# Reading a nanobody interface, substitution by substitution

The target is a DUF2922 domain-containing protein from Ligilactobacillus salivarius, possibly just one domain of it.

Target sequence: MADKKITKVAVLTFKSDISKNGKATVRIPDVRDNLQAQEVKEVMSEIVAKNFFGGNIEPTGLVGAKVVQTDTQVLEITAE

The binder is a nanobody that starts as: QVQLQESGGGLVQPGGSLRLSCAASGRTGIGYMMGWFRQAPGKGREFVASIYWSDGETDYTDSVKGRFTISRDNAKNTMYLQMNNLKPEDTATYYCARAAGLYREPLEEYFHHWGQGTQVTVSS

Predicted starting complex, target first:
Amino acid sequence: MADKKITKVAVLTFKSDISKNGKATVRIPDVRDNLQAQEVKEVMSEIVAKNFFGGNIEPTGLVGAKVVQTDTQVLEITAE
Amino acid sequence: QVQLQESGGGLVQPGGSLRLSCAASGRTGIGYMMGWFRQAPGKGREFVASIYWSDGETDYTDSVKGRFTISRDNAKNTMYLQMNNLKPEDTATYYCARAAGLYREPLEEYFHHWGQGTQVTVSS
Repeated sequence: MADKKITKVAVLTFKSDISKNGKATVRIPDVRDNLQAQEVKEVMSEIVAKNFFGGNIEPTGLVGAKVVQTDTQVLEITAE
Repeated sequence: QVQLQESGGGLVQPGGSLRLSCAASGRTGIGYMMGWFRQAPGKGREFVASIYWSDGETDYTDSVKGRFTISRDNAKNTMYLQMNNLKPEDTATYYCARAAGLYREPLEEYFHHWGQGTQVTVSS
């Protein structure tokens, strides 16, 4: 059974003082098609508002977001 | 800080109708989805219906398609479940729930805010 598989991951980047390079990413798998920037920003704001700050608080919050699409086709290789 | 309150449950005869409501308080916006789940005695909680707040797209479990309609009222920040042609199998506690609106599927583990539930009983 050969399938084509398309997956979309939202990659959300935040400013974070506790990260080595000042930024942290959150990856959300299996996201909807045609996400609007407003909906993504609202989710990012909720993530910032939930306190995962184990001692430090991120001062600015948001850096950016992208959706990464991966198109995978499995090739069937039949042995005799 | 999101709080969800269900209402509208009750006792109804087979073939009857009920409308459930879920009032949401706290954050506003469009970046979420709302859903109804139900749990019958002795069974696991199952998905019933969902609606994305951004565009109103809906999904339903197969056993309720054509009988149940999920809808929203943005002004009241309230979700509804119109349940028609009710059957004894629909007897359950119905819960409203909210998840981030990015997810393609309304998997139960994506829902982080839950109401307390309202009982729907369908019997003669």

The site has two acidic patches: target Glu39, Glu42 and Glu46 on a helix, and target Asp30 and Asp33 flanking Arg32 in a loop. Beside them lie the target's hydrophobic Ile28, Leu35 and Val43.

Numbering runs sequentially along each chain, without an antibody scheme. Each mutant is built on the best design so far, called the parent sequence. Every structure and every effect on binding here is computed, not measured.

## 1. Y103D+R104D

In the binder's CDR3, Tyr103 rests against target Ile28, while Arg104 bonds to the target loop's backbone and pairs with its Asp33. Would these substitutions change predicted binding?

Yes, it becomes far weaker, and no reliable complex emerges. The new carboxylates would face an already acidic loop, so repulsion is plausible.

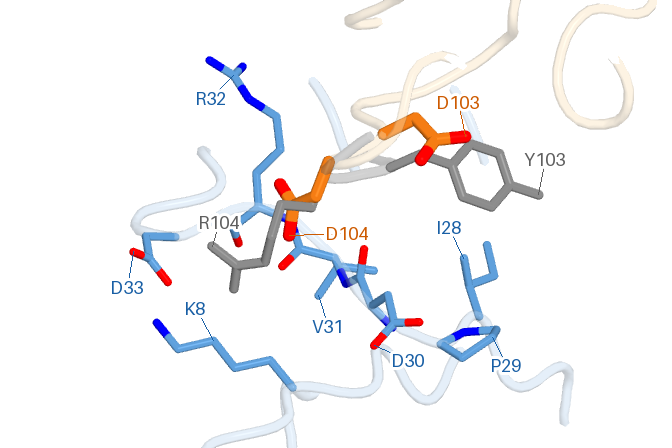
Y103D+R104D laid onto the parent pose near target Ile28, Asp30 and Asp33, with old side chains gray, new ones orange and target residues blue. Dashes in these pictures mark polar contacts in a single prediction; the text counts only contacts that most of the models share.

## 2. R27L+Y52K

Binder Arg27, in CDR1, forms a salt bridge with target Glu46, and binder Tyr52, in CDR2, lies against target Arg32. Between mutant and parent, which is predicted to bind more tightly?

The parent, by far; the mutant cannot be placed with confidence. Leucine cannot keep the salt bridge, and lysine would bring like charge toward target Arg32. Either could matter.

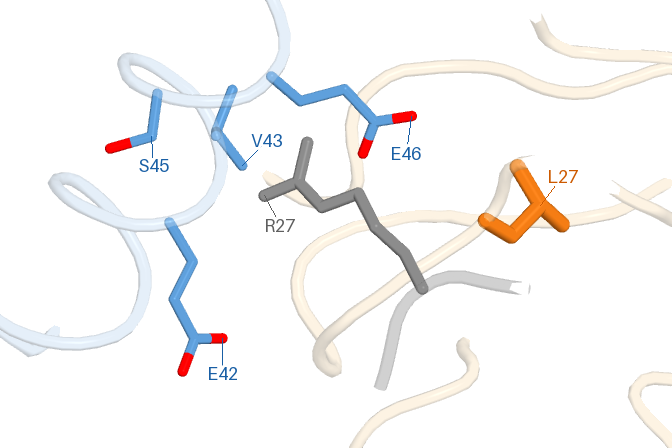
R27L beside target Glu42 and Glu46.

## 3. R27G+G31K+R104E

Binder Arg27 and Arg104 pair with target Glu46 and Asp33 respectively, and binder Gly31 donates a backbone hydrogen bond to target Glu42. Is the computed effect on affinity positive, negative or null?

Strongly negative, with no dependable pose. Removing one arginine and reversing the other's charge probably undermines the hold on both acidic patches.

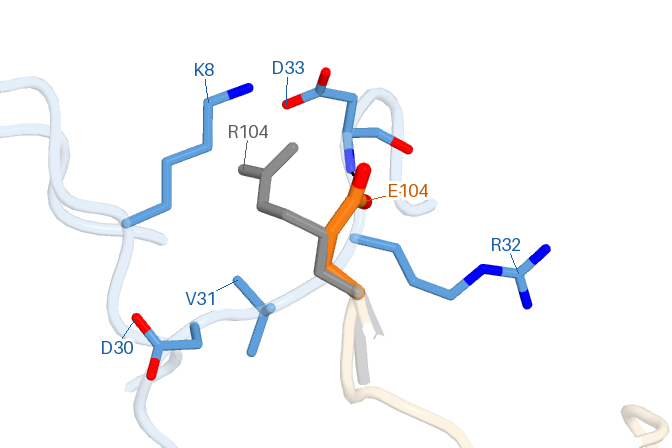
R104E near target Asp30, Arg32 and Asp33.

## 4. I30G+Y52L+E57L+G101A

Binder Ile30 packs against target Gln38 and Glu39. The binder's Tyr52 and Glu57 engage target Arg32, which its Gly101 only brushes. Does this mutant weaken or strengthen the modelled association?

It weakens it. Binder Ala101 gains a backbone hydrogen bond to target Arg32, but the new glycine and leucines make little contact, and the Glu57 salt bridge disappears. The losses seem to outweigh the gain.

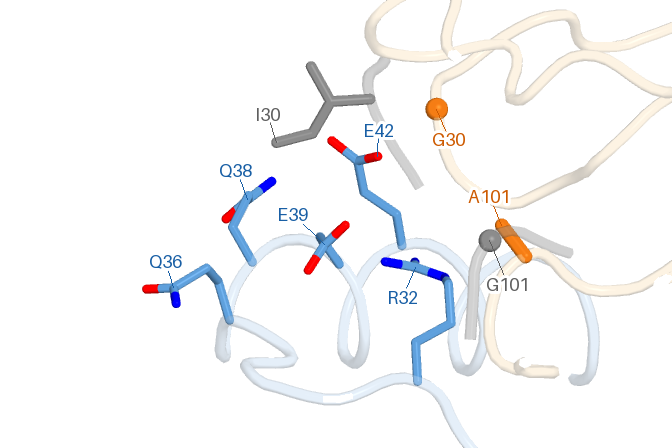
I30G and G101A near target Arg32, Gln38, Glu39 and Glu42.

## 5. R27P+G29P+I30F+Y103D

Binder Arg27 and Ile30 hold the target helix, binder Gly29 grazes its Glu42, and binder Tyr103 covers target Ile28. What would you expect for binding?

A steep predicted decline, leaving no trustworthy pose. Prolines may distort CDR1, and aspartate is a poor partner for isoleucine, but the causes cannot be separated.

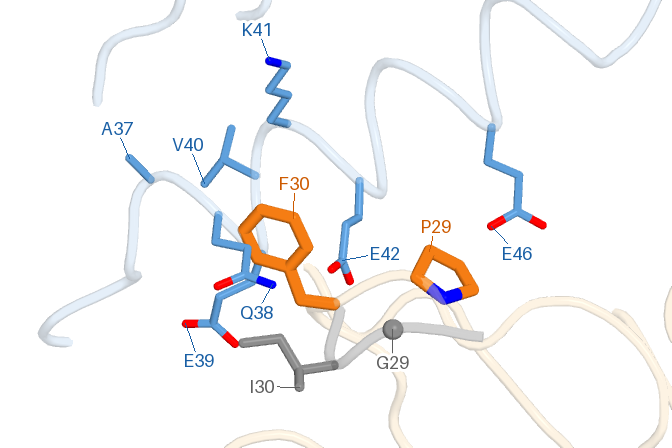
I30F and G29P laid onto the parent pose near target Gln38, Glu39 and Glu42.

## 6. I30P+S54K+R104T

Binder Ile30 and Ser54 both touch target Glu39, the serine through a hydrogen bond, while binder Arg104 reaches target Asp33. Would the mutant be expected to bind any differently?

Yes, much more weakly, with its placement unresolved. Threonine lacks arginine's reach and charge, and proline cannot donate the backbone hydrogen bond that isoleucine gives target Glu42. Both may contribute.

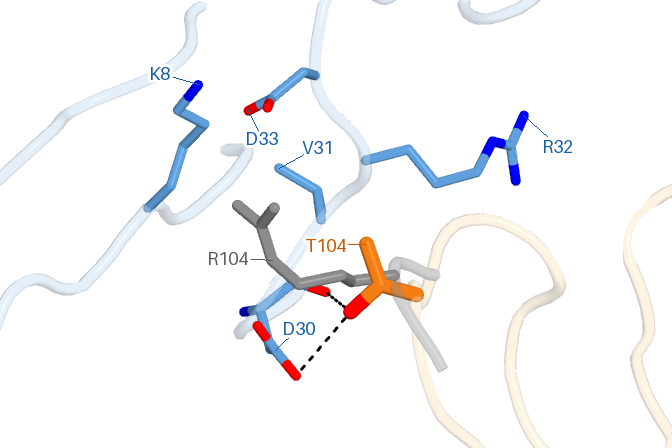
R104T beside target Asp30, Val31 and Asp33.

## 7. I30N+S54D+E105R

Binder Ile30 and Ser54 sit against target Glu39, whereas binder Glu105 has no stable partner. Which looks tighter in the prediction, mutant or parent?

The mutant, which becomes the parent sequence. Binder Arg105 forms a salt bridge with target Asp30. Binder Asp54 pairs with target Arg32, despite nearby glutamates, as binder Glu57 lets go. CDR1 shifts, and the backbone of its Asn30 bonds to target Glu46. Better charge matching at the target loop is a reasonable explanation, though no substitution is isolated.

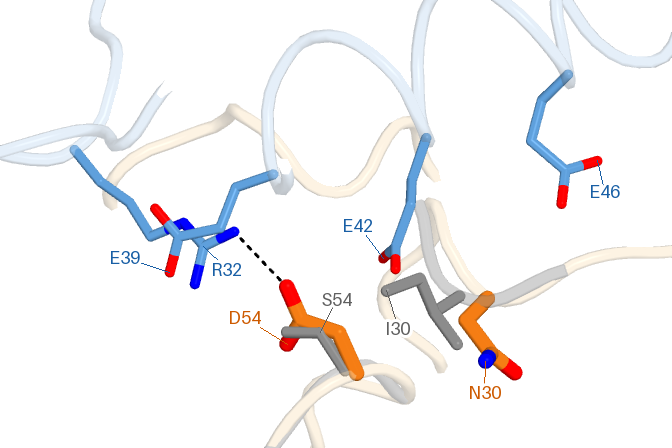
S54D and I30N near target Arg32, Glu39, Glu42 and Glu46, with the two designs superimposed.

## 8. R98F+R104H

In this parent, binder Arg98 pairs with target Glu46 and touches target Phe52, while binder Arg104 pairs with target Asp30. Is the predicted effect positive, negative or nil?

Sharply negative, and no convincing complex forms. Phenylalanine is neutral and histidine mostly so, which probably costs an anchor at each acidic patch.

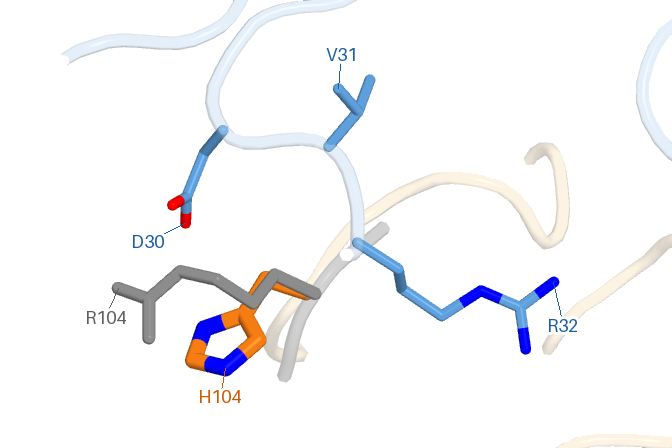
R104H beside target Asp30, Val31 and Arg32.

## 9. R27H+D54E+R98G+Y110R

Binder Arg27 makes a backbone hydrogen bond with target Asn51. The binder's Asp54 and Arg98 pair with target Arg32 and Glu46 respectively, and its Tyr110 hydrogen-bonds to target Asp30. Does the modelled association strengthen or weaken?

It weakens greatly. Binder His27 bonds to target Lys50 and binder Arg110 pairs with target Asp30, but Gly98 loses contact. Binder Glu54 misses target Arg32 while staying near target Glu39 and Glu42, so lost salt bridges and unrelieved repulsion may dominate.

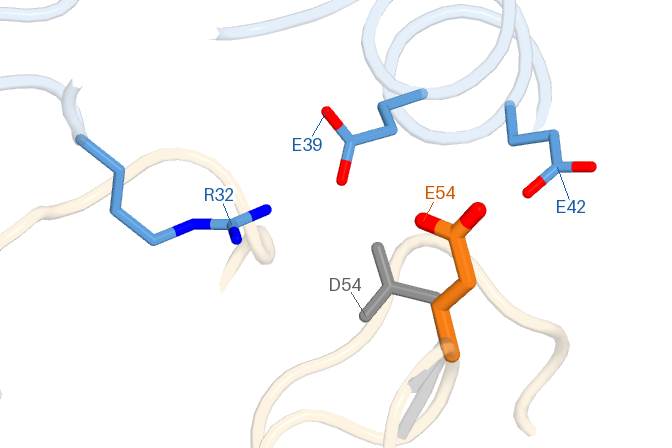
D54E among target Arg32, Glu39 and Glu42.

## 10. A100M+G101Y+Y103L

Binder Ala100 touches target Phe52 and Phe53, the backbone of binder Gly101 bonds to target Arg32, and binder Tyr103 covers target Ile28, Pro29 and Phe53. What outcome would you anticipate?

A large drop in predicted binding, without a credible pose. A tyrosine may not fit where glycine lay close to the target, and leucine may cover less surface than the ring it replaces.

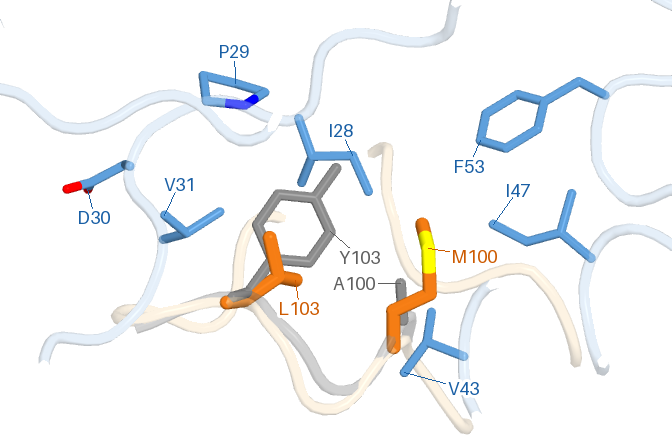
Y103L and A100M near target Ile28, Pro29, Val43 and Phe53.

## 11. D54S+A100L+R105D

Binder Asp54 and Arg105 form salt bridges with target Arg32 and Asp30 respectively, and binder Ala100 meets the target's phenylalanines. Would predicted binding differ?

Essentially no, and the parent stays. Those salt bridges vanish, but binder Leu100 packs against target Val43, Ile47 and Phe52, and binder Glu57 recovers target Arg32. Gains and losses may cancel.

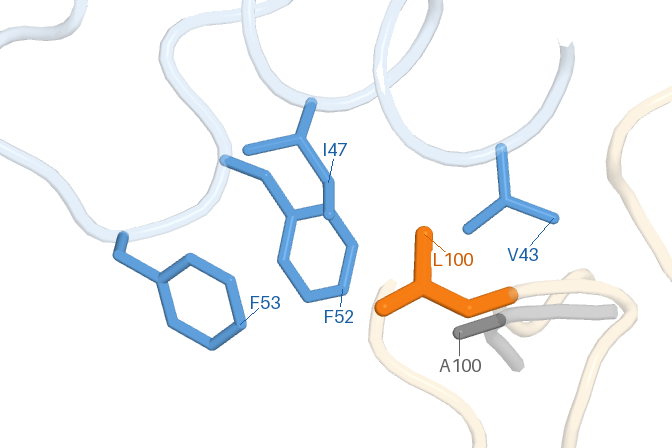
A100L among target Val43, Ile47, Phe52 and Phe53.

## 12. N30H+G31M+D55A+R105N

Binder Asn30 bonds through its backbone to target Glu46, and binder Gly31 skims the helix. The binder's Asp55 and Arg105 pair with target Arg32 and Asp30 respectively. Which is computed to bind better, mutant or parent?

The parent. Binder Met31 packs onto the helix and Asn105 hydrogen-bonds to target Asp30, but His30 and Ala55 make little or no contact. The added packing apparently fails to repay the lost salt bridges and CDR1 backbone bonds.

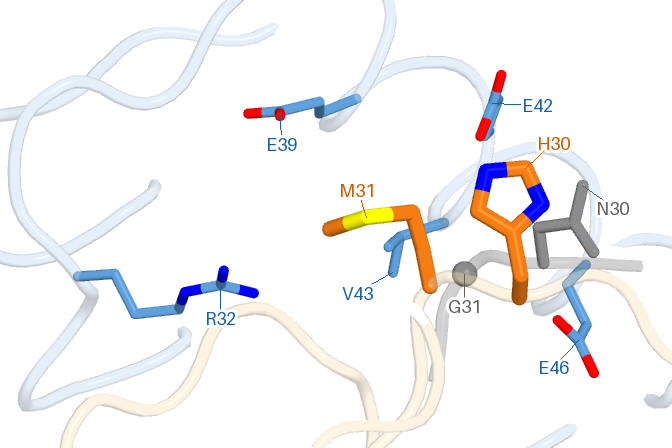
G31M and N30H near target Glu39, Glu42, Val43 and Glu46.

## 13. Y52F+D54N+Y110L

Binder Tyr52 and Asp54 engage target Arg32, and binder Tyr110 hydrogen-bonds to target Asp30. In which direction, if any, does predicted affinity move?

Far downward, with no secure pose. Two hydroxyls and a charge disappear together. Since serine at binder position 54 was tolerated in mutant 11, losing that charge is unlikely to be the whole explanation.

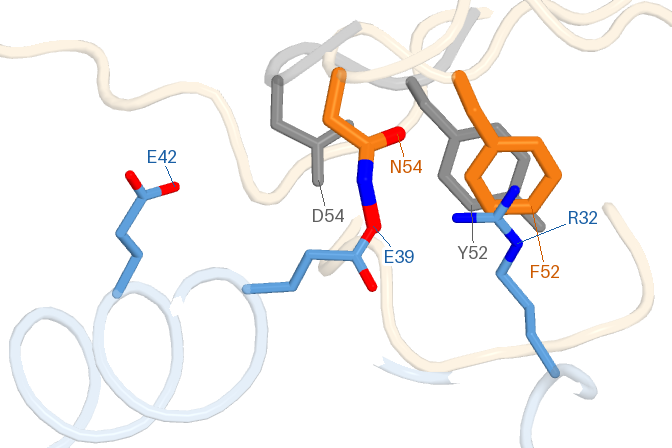
D54N and Y52F near target Arg32, Glu39 and Glu42.

## 14. G101S+R104Y

Binder Gly101 and Arg104 both make backbone hydrogen bonds to the target loop, and the arginine also pairs with target Asp30. Does this mutant loosen or tighten the modelled complex?

It loosens it severely, and the pose becomes uncertain. Tyrosine cannot replace the positive charge, and even serine may crowd binder position 101.

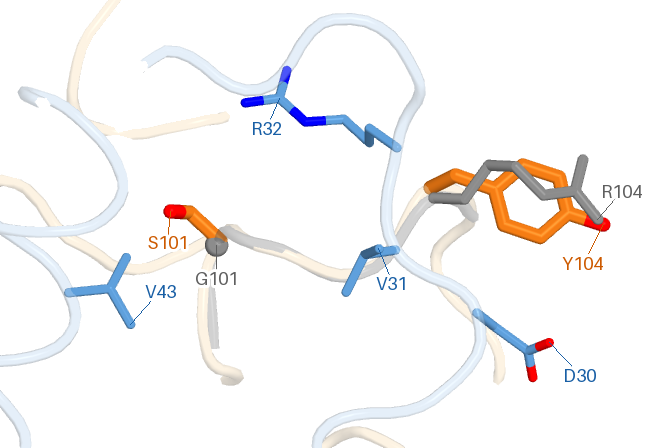
R104Y and G101S near target Asp30, Arg32 and Val43.

## 15. G31S+D54Y

Binder Gly31 only skims the helix, while binder Asp54 pairs with target Arg32 close to target Glu39 and Glu42. What would you forecast for binding?

A predicted improvement, making this the parent sequence. Binder Ser31 hydrogen-bonds to target Glu42 and the backbone of target Glu39. Binder Tyr54 packs against and hydrogen-bonds to target Arg32, although binder Asp55 loses its salt bridge there. Tyrosine plausibly suits this mixed-charge spot by engaging the arginine without repelling the glutamates, but serine may share the credit.

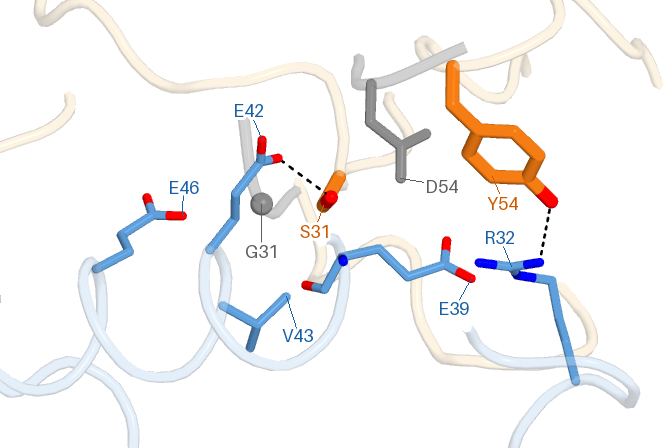
G31S and D54Y near target Arg32, Glu39 and Glu42.

## 16. S31G+A100L+L102I+R104K

Binder Ser31 hydrogen-bonds to the helix, and binder Ala100 touches target Val43. Binder Leu102 lies against target Leu35, Glu39, Val40 and Val43, while binder Arg104 pairs with target Asp30. Would the mutant be predicted to bind differently?

Yes, more strongly, and it becomes the parent sequence. Binder Gly31 gives up the serine's bonds, but Leu100 spreads over target Val43, Glu46, Ile47 and Phe52. Binder Ile102 reaches target Ile28 and Val31, and binder Lys104 keeps the backbone bond to target Asp30 while pairing with target Asp33. Fuller hydrophobic packing with the charge preserved is the likely benefit.

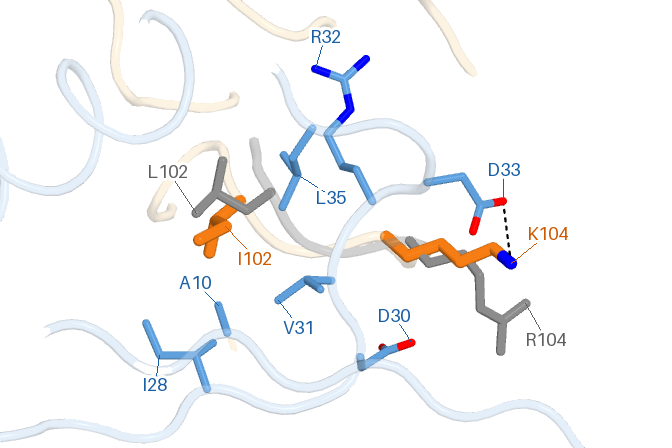
L102I and R104K near target Ile28, Asp30, Val31, Asp33 and Leu35.

## 17. L100K+Y110L

Binder Leu100 occupies the patch around target Val43, Ile47 and Phe52, and binder Tyr110 hydrogen-bonds to target Asp30. Which has the higher predicted affinity, mutant or parent?

The parent, by a wide margin. Binder Lys100 still packs there but brings a charge into hydrophobic surroundings, and binder Leu110 loses hold of the target. Either could be costly.

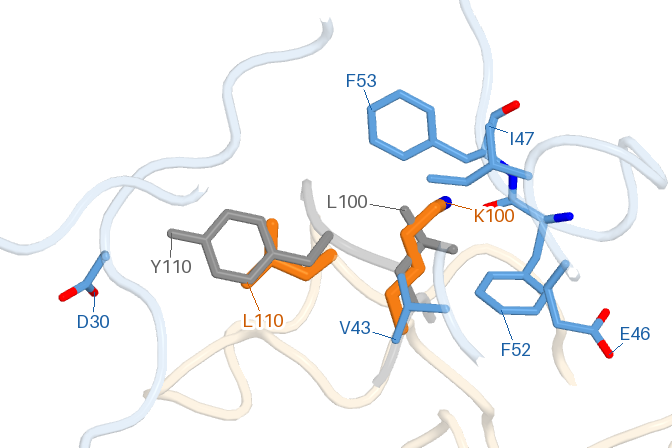
L100K+Y110L near target Asp30, Val43, Ile47 and Phe52.

## What does this target want?

The best design is mutant 16, which carries I30N+S54Y+A100L+L102I+R104K+E105R relative to the start. Its modelled interface is confident, and its predicted binding is far better than the starting design's.

Final sequence: QVQLQESGGGLVQPGGSLRLSCAASGRTGNGYMMGWFRQAPGKGREFVASIYWYDGETDYTDSVKGRFTISRDNAKNTMYLQMNNLKPEDTATYYCARALGIYKRPLEEYFHHWGQGTQVTVSS

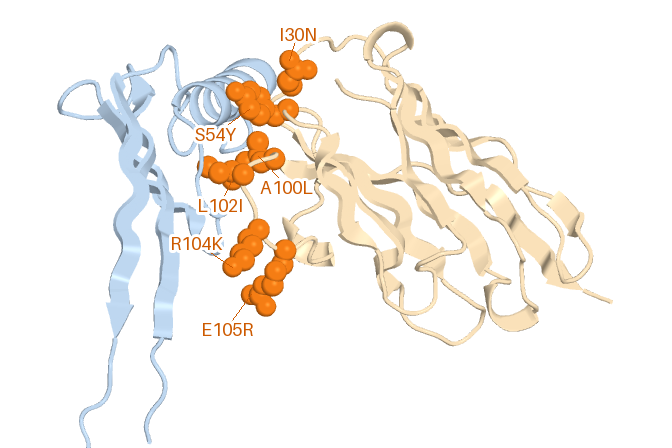
The final complex, with the target pale blue, the binder pale orange and side chains that differ from the start as orange spheres.

Substitutions always came in groups, so these preferences are inferences. The predictions favor a binder whose CDR3 bonds to the backbone of the target loop and offers positive charge to its aspartates. That means lysine or arginine at binder position 104, supported by Arg105 and the hydrogen bond from Tyr110. Binder Arg98 answers target Glu46 on the helix.

Between the acidic patches, they favor hydrophobic packing from binder Leu100, Ile102 and Tyr103, with glycine kept at 101. Around target Arg32, they favor binder Tyr52, Asp55 and Glu57, with a neutral tyrosine at 54 beside the helix glutamates.

The predictions argue against acidic or neutral residues at binder position 104, a charge at 100, prolines in CDR1, and giving up the binder's Arg27, Arg98, Tyr52, Tyr103 or Tyr110.